Variants of an antibody Fv against a HIT domain-containing protein from Asticcacaulis

Target sequence: MSDFIVDPRIEASSIRLGDLRLCELRLQNDARFPWLVLLPKRAGLIELTDVLSEDDAALWADIRAAEKLARLAAAHLGFPVTKINIANLGNIVAQLHIHIIARNDRDPAWPGPVWGFGQAEPFAPERIDALVQTLKTNF

Starting Fv: VH: QVQLQESGPGLVKPSQTLSLTCSFSGFSKSLYSLIIGWIRQPSGKGLEWLAHIVFHGNKYYNPSLKSRLTISKDTSKNQVSLKITSVTAADTAVYFCAHAAAKFFDFDYWGQGTLVTVSS VL: DIQMTQSTSSLSASVGDRVTITCRASQSIRNFLNWYQQKPGKAVKLLIYFTNKLQSGVPSRFSGSGSGTDYTLTISSLQQEDFATYFCQQSNEIPFTFGQGTKLEIK

Predicted starting complex, target first:
């Protein structure tokens, strides 16, 4: 049986925060946006609709939890929130992952999507540690 | 200037554990997201990816060798190590460490390699 | 595992020639294909990543193309320093796998 393994590209670009009901939750390492990523912990998922119906309630609960945590991340970063973007793409990394991103009308990509916009700006190490601890204590 | 340098024992006897160390320097960004991997090349043959480590995250191993491989890091010494247990002549190769870029997982900087010979 | 095949193990060419090296994957790799150059006594050097993106410091005579399972490295006008062994590598999924190499030799 195959195990759930996070794609190396997601592992390299994000920081593991922990587990929700169905999903592993990660922080995207890009200081420009309060940006979380959910990975449903099931092997072989590609499309969002590959999630089995018995997992739907847990998935939706995790999406709601991740939005609250994205707003908490935004508050920690002094980032006003006008909108939350929730999306699944997968053209680079095929493994199913769901983005949850806090946005505001003055963020650098507004009103466009964050994907393909500029270059990721990694968090400074001491800042990322503080943010990660804040998020972990509020699961 | 990014530099990677492998060090190893040169000669190892069959059934022993092969230990390799990669020393790196010159990365201008935080080591938190650093990716260092090990790739080997038997004489006159192709390249084989063995393992890599993401410094703030997980370790990844070639499934064909996973039971014999251990990759580890020492952040204070800027080093990544690889151990291969129960070596045989098939493990004779030049061993490289290399850095990988995260988005496309291209190995963009390599060490010069170190030859390890498994012989009795 | 995804097998990477370079059907030509050795290729002879002259300075100034246009050279094409091919690489075939056993299944689609969605353009996650990198090219490397290896010379004796030197570190392996990345040339092209993600099918057609030129690594910094690599001369523009190197280019890459392809999609799906079939990929090529092209050297538009061969120089003396280009005689080396060339490897393709897929990074679509682990285990990452390499072609066996194509040695480019002086004619």
């Amino acid at each position: 049986m195959s195990d759930f393994i996070v794609d190396p590209r997601i592992e390299a670009s994000s920081i593991r925060l922990g587990d929700l009901r169905l999903c592993e939750l990660r922080l995207q390492n890009d200081a420009r946006f309060p940006w979380l990523v959910l990975l449903p912990k099931r092997a072989g998922l590609i499309e969002l609709t590959d999630v089995l119906s018995e997992d739907d309630a847990a998935l939706w609960a995790d999406i709601r939890a991740a939005e609250k945590l994205a707003r908490l991340a935004a508050a920690h970063l002094g980032f006003p929130v006008t909108k939350i973007n929730i999306a699944n793409l997968g053209n680079i990394v095929a493994q199913l992952h769901i983005h949850i991103i806090a946005r505001n009308d003055r963020d650098p990509a507004w009103p466009g999507p964050v994907w393909g916009f500029g270059q990721a700006e990694p968090f400074a190490p001491e800042r990322i540690d503080a943010l990660v601890q804040t998020l972990k204590t509020n699961f | 200037q990014v530099q990677l340098q492998e060090s190893g024992p040169g000669l190892v006897k069959p059934s022993q554990t092969l230990s390799l160390t990669c020393s790196f320097s010159g990365f201008s960004k935080s080591l938190y997201s650093l990716i260092i991997g090990w790739i080997r090349q038997p004489s006159g043959k192709g390249l084989e990816w063995l393992a890599h480590i993401v410094f703030h995250g997980n370790k990844y191993y070639n499934p064909s060798l996973k039971s014999r491989l251990t990759i580890s890091k020492d952040t204070s010494k800027n080093q990544v190590s690889l151990k291969i247990t129960s070596v045989t002549a098939a493990d004779t190769a030049v061993y490289f460490c290399a850095h990988a870029a995260a988005k496309f997982f291209d190995f963009d900087y390599w060490g010069q390699g170190t030859l390890v010979t498994v012989s009795s | 595992d995804i097998q990477m095949t370079q059907s030509t193990s050795s290729l002879s060419a002259s300075v100034g020639d246009r050279v094409t090296i091919t690489c075939r994957a056993s299944q689609s790799i969605r353009n996650f294909l990198n090219w490397y150059q290896q010379k004796p006594g030197k570190a392996v050097k990345l040339l092209i990543y993600f099918t057609n993106k030129l690594q910094s410091g690599v001369p523009s005579r190197f280019s890459g193309s392809g999609s799906g399972t079939d990929y090529t490295l092209t050297i538009s006008s061969l120089q003396q320093e280009d005689f080396a062994t060339y490897f393709c590598q897929q990074s679509n999924e682990i285990p990452f796998t390499f072609g066996q190499g194509t040695k480019l030799e002086i004619k």

The target is a HIT domain-containing protein from Asticcacaulis, or possibly one domain of it. The site centres on a short target helix carrying Pro8, Arg9, Glu11, Ala12 and Ser13, followed by Ser14 and Ile15 in a strand. Around it lie the target's loop residues Asn29 and Ile92 and the stretch from Pro122 to Ile128. In the starting design, CDR-H2 lies along target Glu11, CDR-H3 and CDR-L3 meet over Pro8, VL holds Arg9 and Ile92, and CDR-H1 reaches Pro125.

Binder residues are marked VH or VL and numbered sequentially along each chain. Every structure and change in binding described here is computed, and none is measured.

Trial 1 is VH Tyr32→His, and assuming the binder acquires it, the complex is predicted to be less stable. In the starting design this CDR-H1 tyrosine rests against target Ile15 and Ile128. The histidine variant cannot be placed reliably, so its contacts are unknown. A smaller, more polar ring is plausibly a poorer partner for two aliphatic side chains. The tyrosine stays.

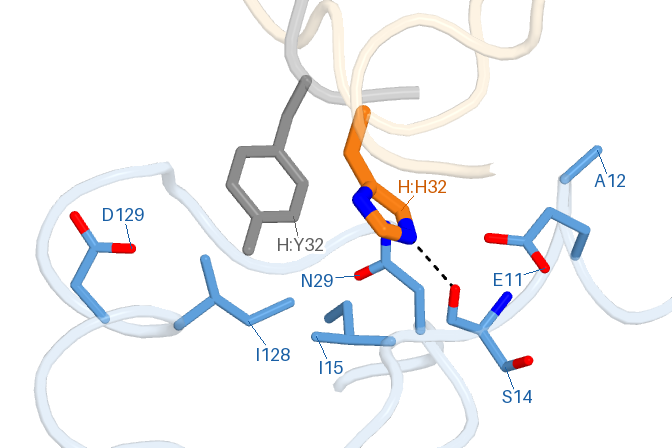
VH Tyr32→His, with the old side chain in gray, the new one in orange and target residues, including Ile15, Asn29 and Ile128, in blue. The close-ups each come from a single predicted structure, whose polar contacts are dashed; the text counts only contacts that most of the models share.

Introduced into the starting design in trial 2, VH Tyr60→Met + VH Phe105→Lys gives a predicted affinity that is severely compromised. VH Tyr60, in CDR-H2, hydrogen-bonds to the backbone of target Val6 and lies against Pro8 and Glu11, while VH Phe105, in CDR-H3, also covers target Pro8. The model of the variant is too uncertain to show where either new side chain goes. Aromatic rings stack well on proline, and replacing two with flexible chains, one of them charged, may undo that packing. The loss cannot be divided between the swaps, and both are dropped.

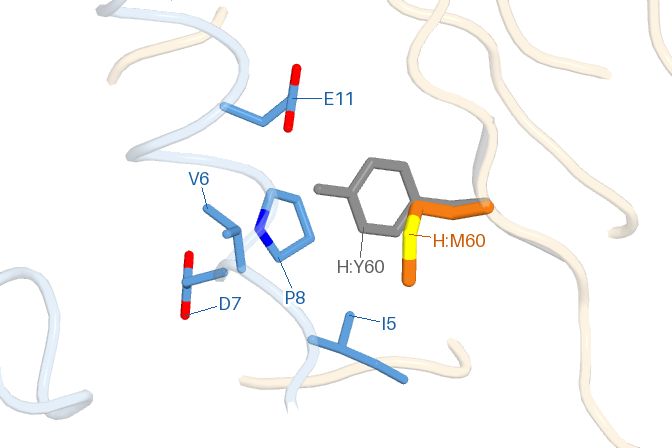
VH Tyr60→Met, with the variant laid onto the earlier design's pose, beside target Val6, Pro8 and Glu11.

Trial 3 turns to VH Ile35→Val, which is predicted to help binding. Both side chains at this CDR-H1 position touch target Ala12, and valine keeps the branched, nonpolar shape with one carbon fewer. Elsewhere, VH His56 loses its hydrogen bond to the backbone of target Ser14 and its contact with Ile15. The smaller residue may let the helix sit more comfortably, but the contacts do not explain the gain. This variant becomes the best design so far.

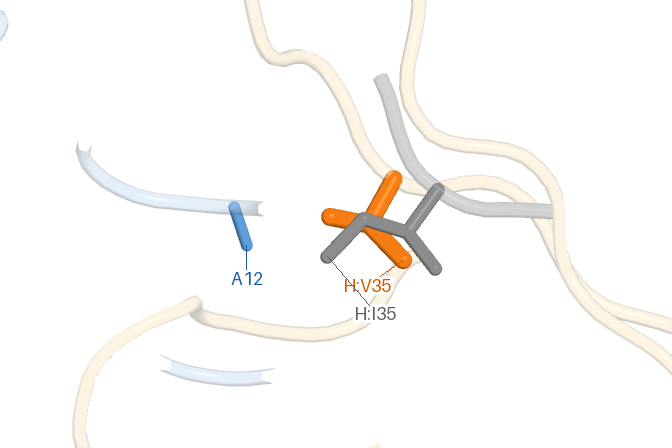
VH Ile35→Val beside target Ala12.

In trial 4, VH Val54→Asp is expected to make a looser binder than the best design so far. The CDR-H2 valine sits against target Glu11 and Ala12. Aspartate gives up that packing and puts a negative charge close to the glutamate, so repulsion is a likely cause. Neighbouring contacts also rearrange: VH His56 gains hydrogen bonds to the backbone of target Glu11 and Ser14, while the VH Asn58 backbone loses its bond to Glu11. The valine is retained.

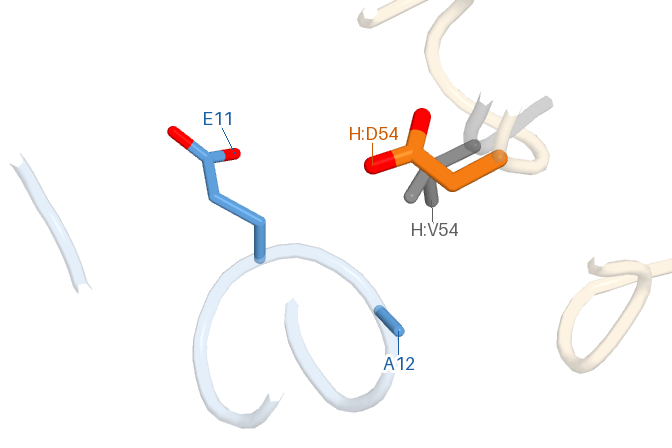
VH Val54→Asp beside target Glu11 and Ala12.

If the binder acquires VL Arg30→Thr, as in trial 5, the modelled complex is much less stable. This CDR-L1 arginine hydrogen-bonds to the backbone of target Asn91 and Ile92, despite lying near the like charge of target Arg9. Threonine makes no lasting contact with the target, and the backbone hydrogen bond from VL Ser91 to target Arg9 disappears too. Arginine's length or charge may be worth more here than relief from the repulsion. The swap is discarded.

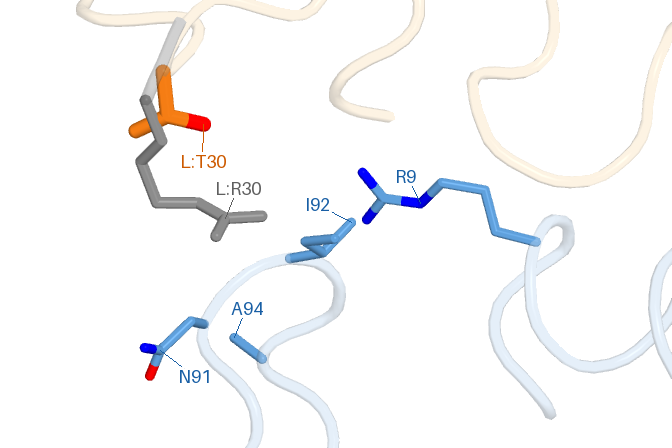
VL Arg30→Thr with target Arg9, Asn91, Ile92 and Ala94.

Trial 6 introduces VH Asn58→Lys, and the predicted affinity is improved. The CDR-H2 asparagine hydrogen-bonds to target Glu11 through both side chain and backbone. Lysine simply lies against that glutamate with no salt bridge evident, although the opposite charges may still attract.

The Fv also shifts on the target. VH Tyr32 leaves target Ile15 and Ile128 and takes over Pro125 from VH Ser30, VH Ser33 meets target Pro122, and VH Phe55 meets target Ala12. The gain could come from the charge, the new seating or both. VH Lys58 joins VH Val35 in the best design so far.

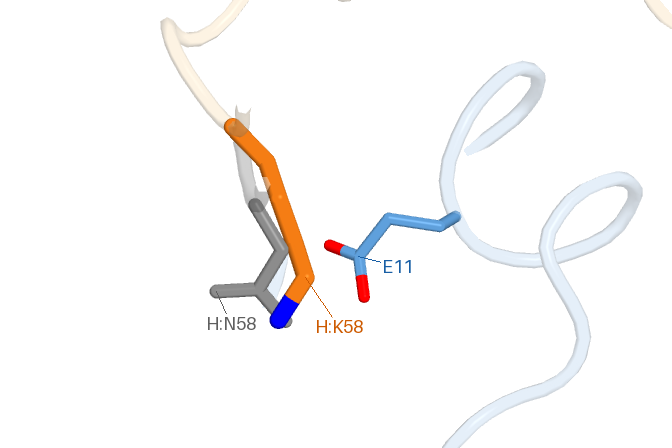
VH Asn58→Lys beside target Glu11.

Trial 7 takes up VH Tyr32→Asp + VL Ser91→Phe, a pair predicted to hurt binding badly. Aspartate still touches target Pro125 but offers it much less nonpolar surface than tyrosine does. In CDR-L3, the phenylalanine presses against target Arg9, and the backbone hydrogen bond that serine makes to that residue is gone. A new salt bridge from VH Lys58 to target Glu11 and a contact from VH Phe55 to target Ser13 do not make up the difference. Either swap could be responsible, and neither is kept.

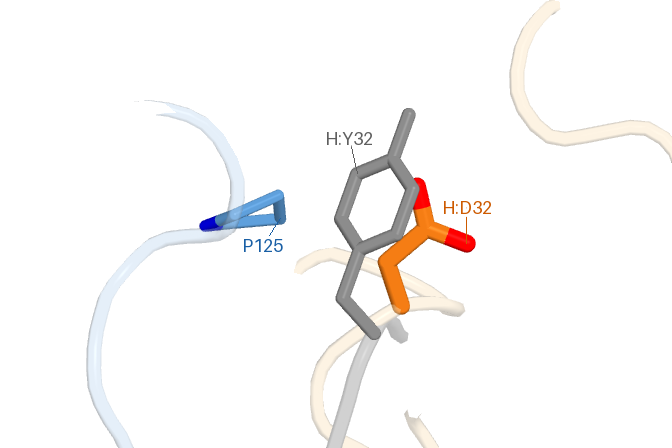
VH Tyr32→Asp beside target Pro125.

In trial 8, VL Arg30→Lys + VL Ile94→Leu is expected to leave the binder about as tight as the best design so far. Leucine in CDR-L3 covers target Pro8 as isoleucine does. Lysine loses the arginine's hydrogen bond to the backbone of target Ile92 and finds no regular partner, and VL Ser91 again loses its bond to target Arg9.

Similar losses accompany the large drop with threonine, so these hydrogen bonds alone cannot explain both results. A long, positive side chain at VL position 30 may be what counts, or the leucine may offset a cost of the lysine. The pair is not carried forward.

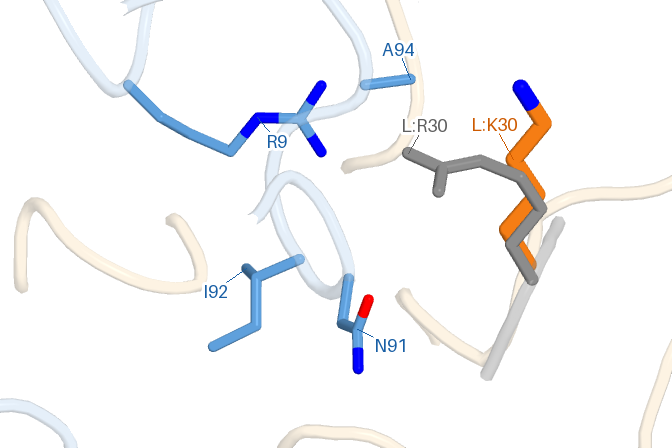
VL Arg30→Lys with target Arg9, Asn91, Ile92 and Ala94.

Assuming the binder acquires VH His56→Asn, the swap in trial 9, the complex is predicted to be far less stable. In the best design so far, this CDR-H2 histidine hydrogen-bonds to the backbone of target Glu11 and Ser14 and to the Glu11 side chain, and it lies against Glu11 and Ile15. Asparagine keeps only the bond to the glutamate side chain. The Fv moves, with VH Tyr32 returning from target Pro125 to Ile15 and VH Val54 losing target Ala12. The ring seems to combine polar bonding and packing in a way the smaller amide cannot, and the histidine stays.

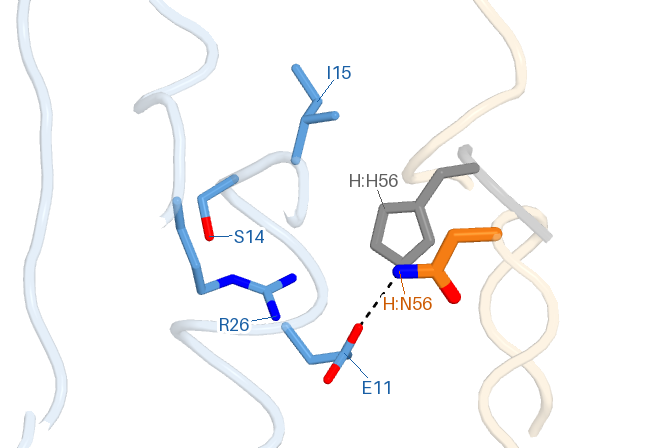
VH His56→Asn with target Glu11, Ser14, Ile15 and Arg26.

Introduced in trial 10, VH Phe55→Glu gives a computed affinity that is greatly reduced. The CDR-H2 phenylalanine spans target Ala12, Ser14 and Asn29. No dependable placement emerges for the glutamate variant. It presumably loses the broad face of the ring and brings a charge to a patch that has none to pair with it. The swap is dropped.

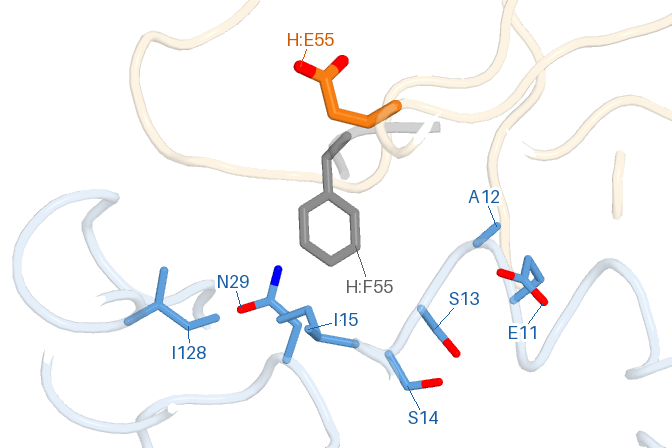
VH Phe55→Glu among target residues including Ala12, Ser14 and Asn29.

Trial 11 concerns VH Phe104→His, which is predicted to hurt binding. The CDR-H3 phenylalanine leans on target Ile92, whereas histidine only grazes it. An isoleucine side chain offers no hydrogen-bonding partner, so the smaller, polar ring probably gives up hydrophobic contact for little in return. The phenylalanine is retained.

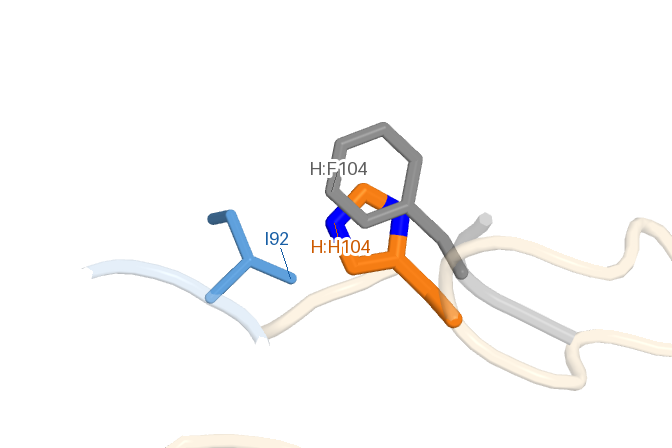
VH Phe104→His beside target Ile92.

In trial 12, VH Phe55→Arg is expected to make a much looser binder than the best design so far. The ring that covers target Ala12, Ser14 and Asn29 is again removed, and the resulting model is too uncertain to read for contacts. Since both charges fare poorly here, the likelier need is for an uncharged, hydrophobic surface. VH Phe55 stays.

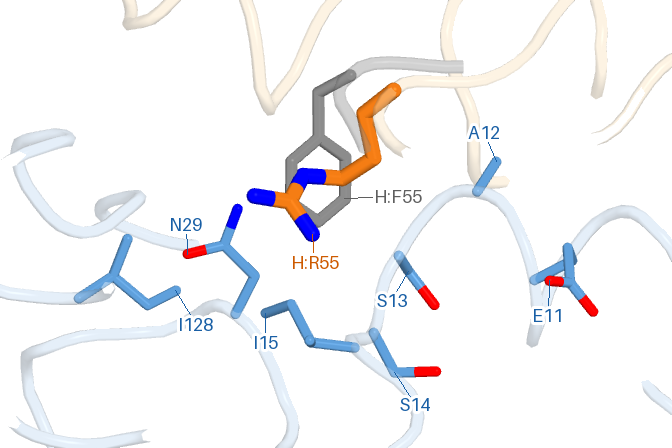
VH Phe55→Arg among target residues including Ala12, Ser14 and Asn29.

When the binder acquires VH Ser33→Asn + VH Phe105→Leu in trial 13, the modelled complex is more stable. Asparagine in CDR-H1 keeps the serine's contact with target Pro122. Leucine in CDR-H3 stays against target Pro8 and Arg9 but no longer reaches Ala12 as the phenylalanine does. No new contact accounts for the gain, and neither swap can be credited alone. The result does suggest that a nonpolar side chain at VH position 105 need not be aromatic. Both swaps enter the best design so far.

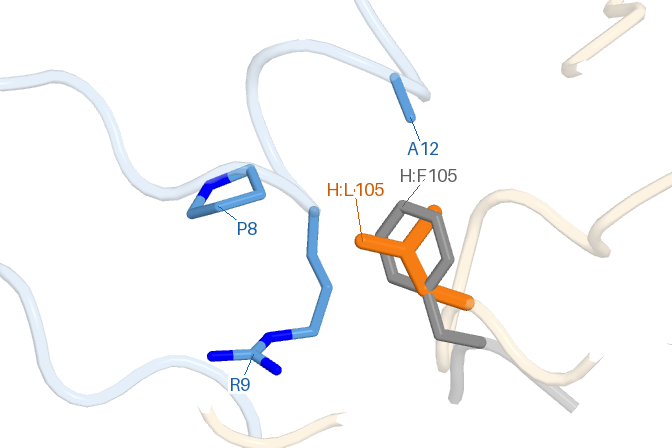
VH Phe105→Leu with target Pro8, Arg9 and Ala12.

Trial 14 introduces VH Tyr60→Arg, and the predicted affinity is severely compromised. The tyrosine at this stage rests on target Glu11. Arginine forms a salt bridge with that glutamate and a hydrogen bond to the backbone of target Val6, but VH His56 loses its hydrogen bonds to target Glu11 and Ser14. The arginine may compete for the glutamate and disturb a more valuable arrangement. Loss of the tyrosine ring may also matter, which would fit the methionine variant in trial 2. The swap is discarded.

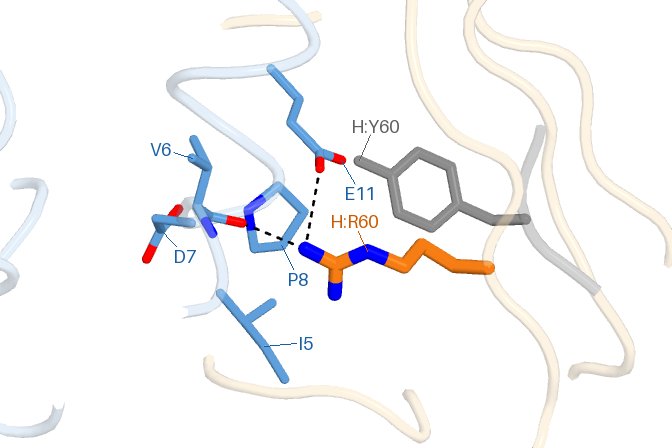
VH Tyr60→Arg with target residues including Val6, Pro8 and Glu11.

The best design overall is that of trial 13, carrying VH Ile35→Val + VH Asn58→Lys + VH Ser33→Asn + VH Phe105→Leu. It is predicted to bind far better than the starting design, and its interface is modelled with confidence.

Final Fv: VH: QVQLQESGPGLVKPSQTLSLTCSFSGFSKSLYNLVIGWIRQPSGKGLEWLAHIVFHGKKYYNPSLKSRLTISKDTSKNQVSLKITSVTAADTAVYFCAHAAAKFLDFDYWGQGTLVTVSS VL: DIQMTQSTSSLSASVGDRVTITCRASQSIRNFLNWYQQKPGKAVKLLIYFTNKLQSGVPSRFSGSGSGTDYTLTISSLQQEDFATYFCQQSNEIPFTFGQGTKLEIK

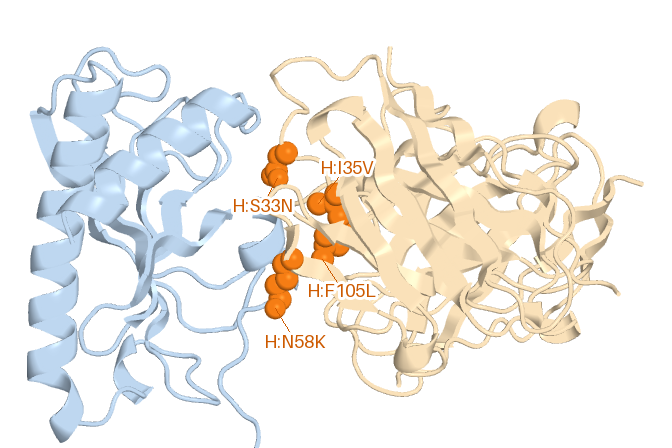
The whole final complex, with the target in pale blue, the binder in pale orange and the side chains that differ from the start as orange spheres.

The predictions favor a binder that covers the target's short helix with nonpolar side chains of moderate size: valines at VH positions 35 and 54 near target Ala12, and VH Leu105 and VL Ile94 over target Pro8. Around these they favor aromatic rings, with VH Phe55 on target Ser14 and Asn29, VH Phe104 on target Ile92, and VH Tyr32 on target Phe123 to Pro125, next to VH Asn33 on Pro122. At target Glu11, the preferred arrangement has VH His56 supplying hydrogen bonds while VH Lys58 and VH Tyr60 pack alongside. Target Arg9 is held by the ring of VL Phe32 and the backbones of VL Ser91 and VL Asn92, and VL position 30 appears to suit a long, positive side chain.

The predictions disfavor either charge at VH position 55, an acid at VH position 54, histidine in place of VH Tyr32 or VH Phe104, asparagine in place of VH His56, and threonine at VL position 30. They also give no support to adding a salt bridge to target Glu11 at the expense of the packing and hydrogen bonds already around it.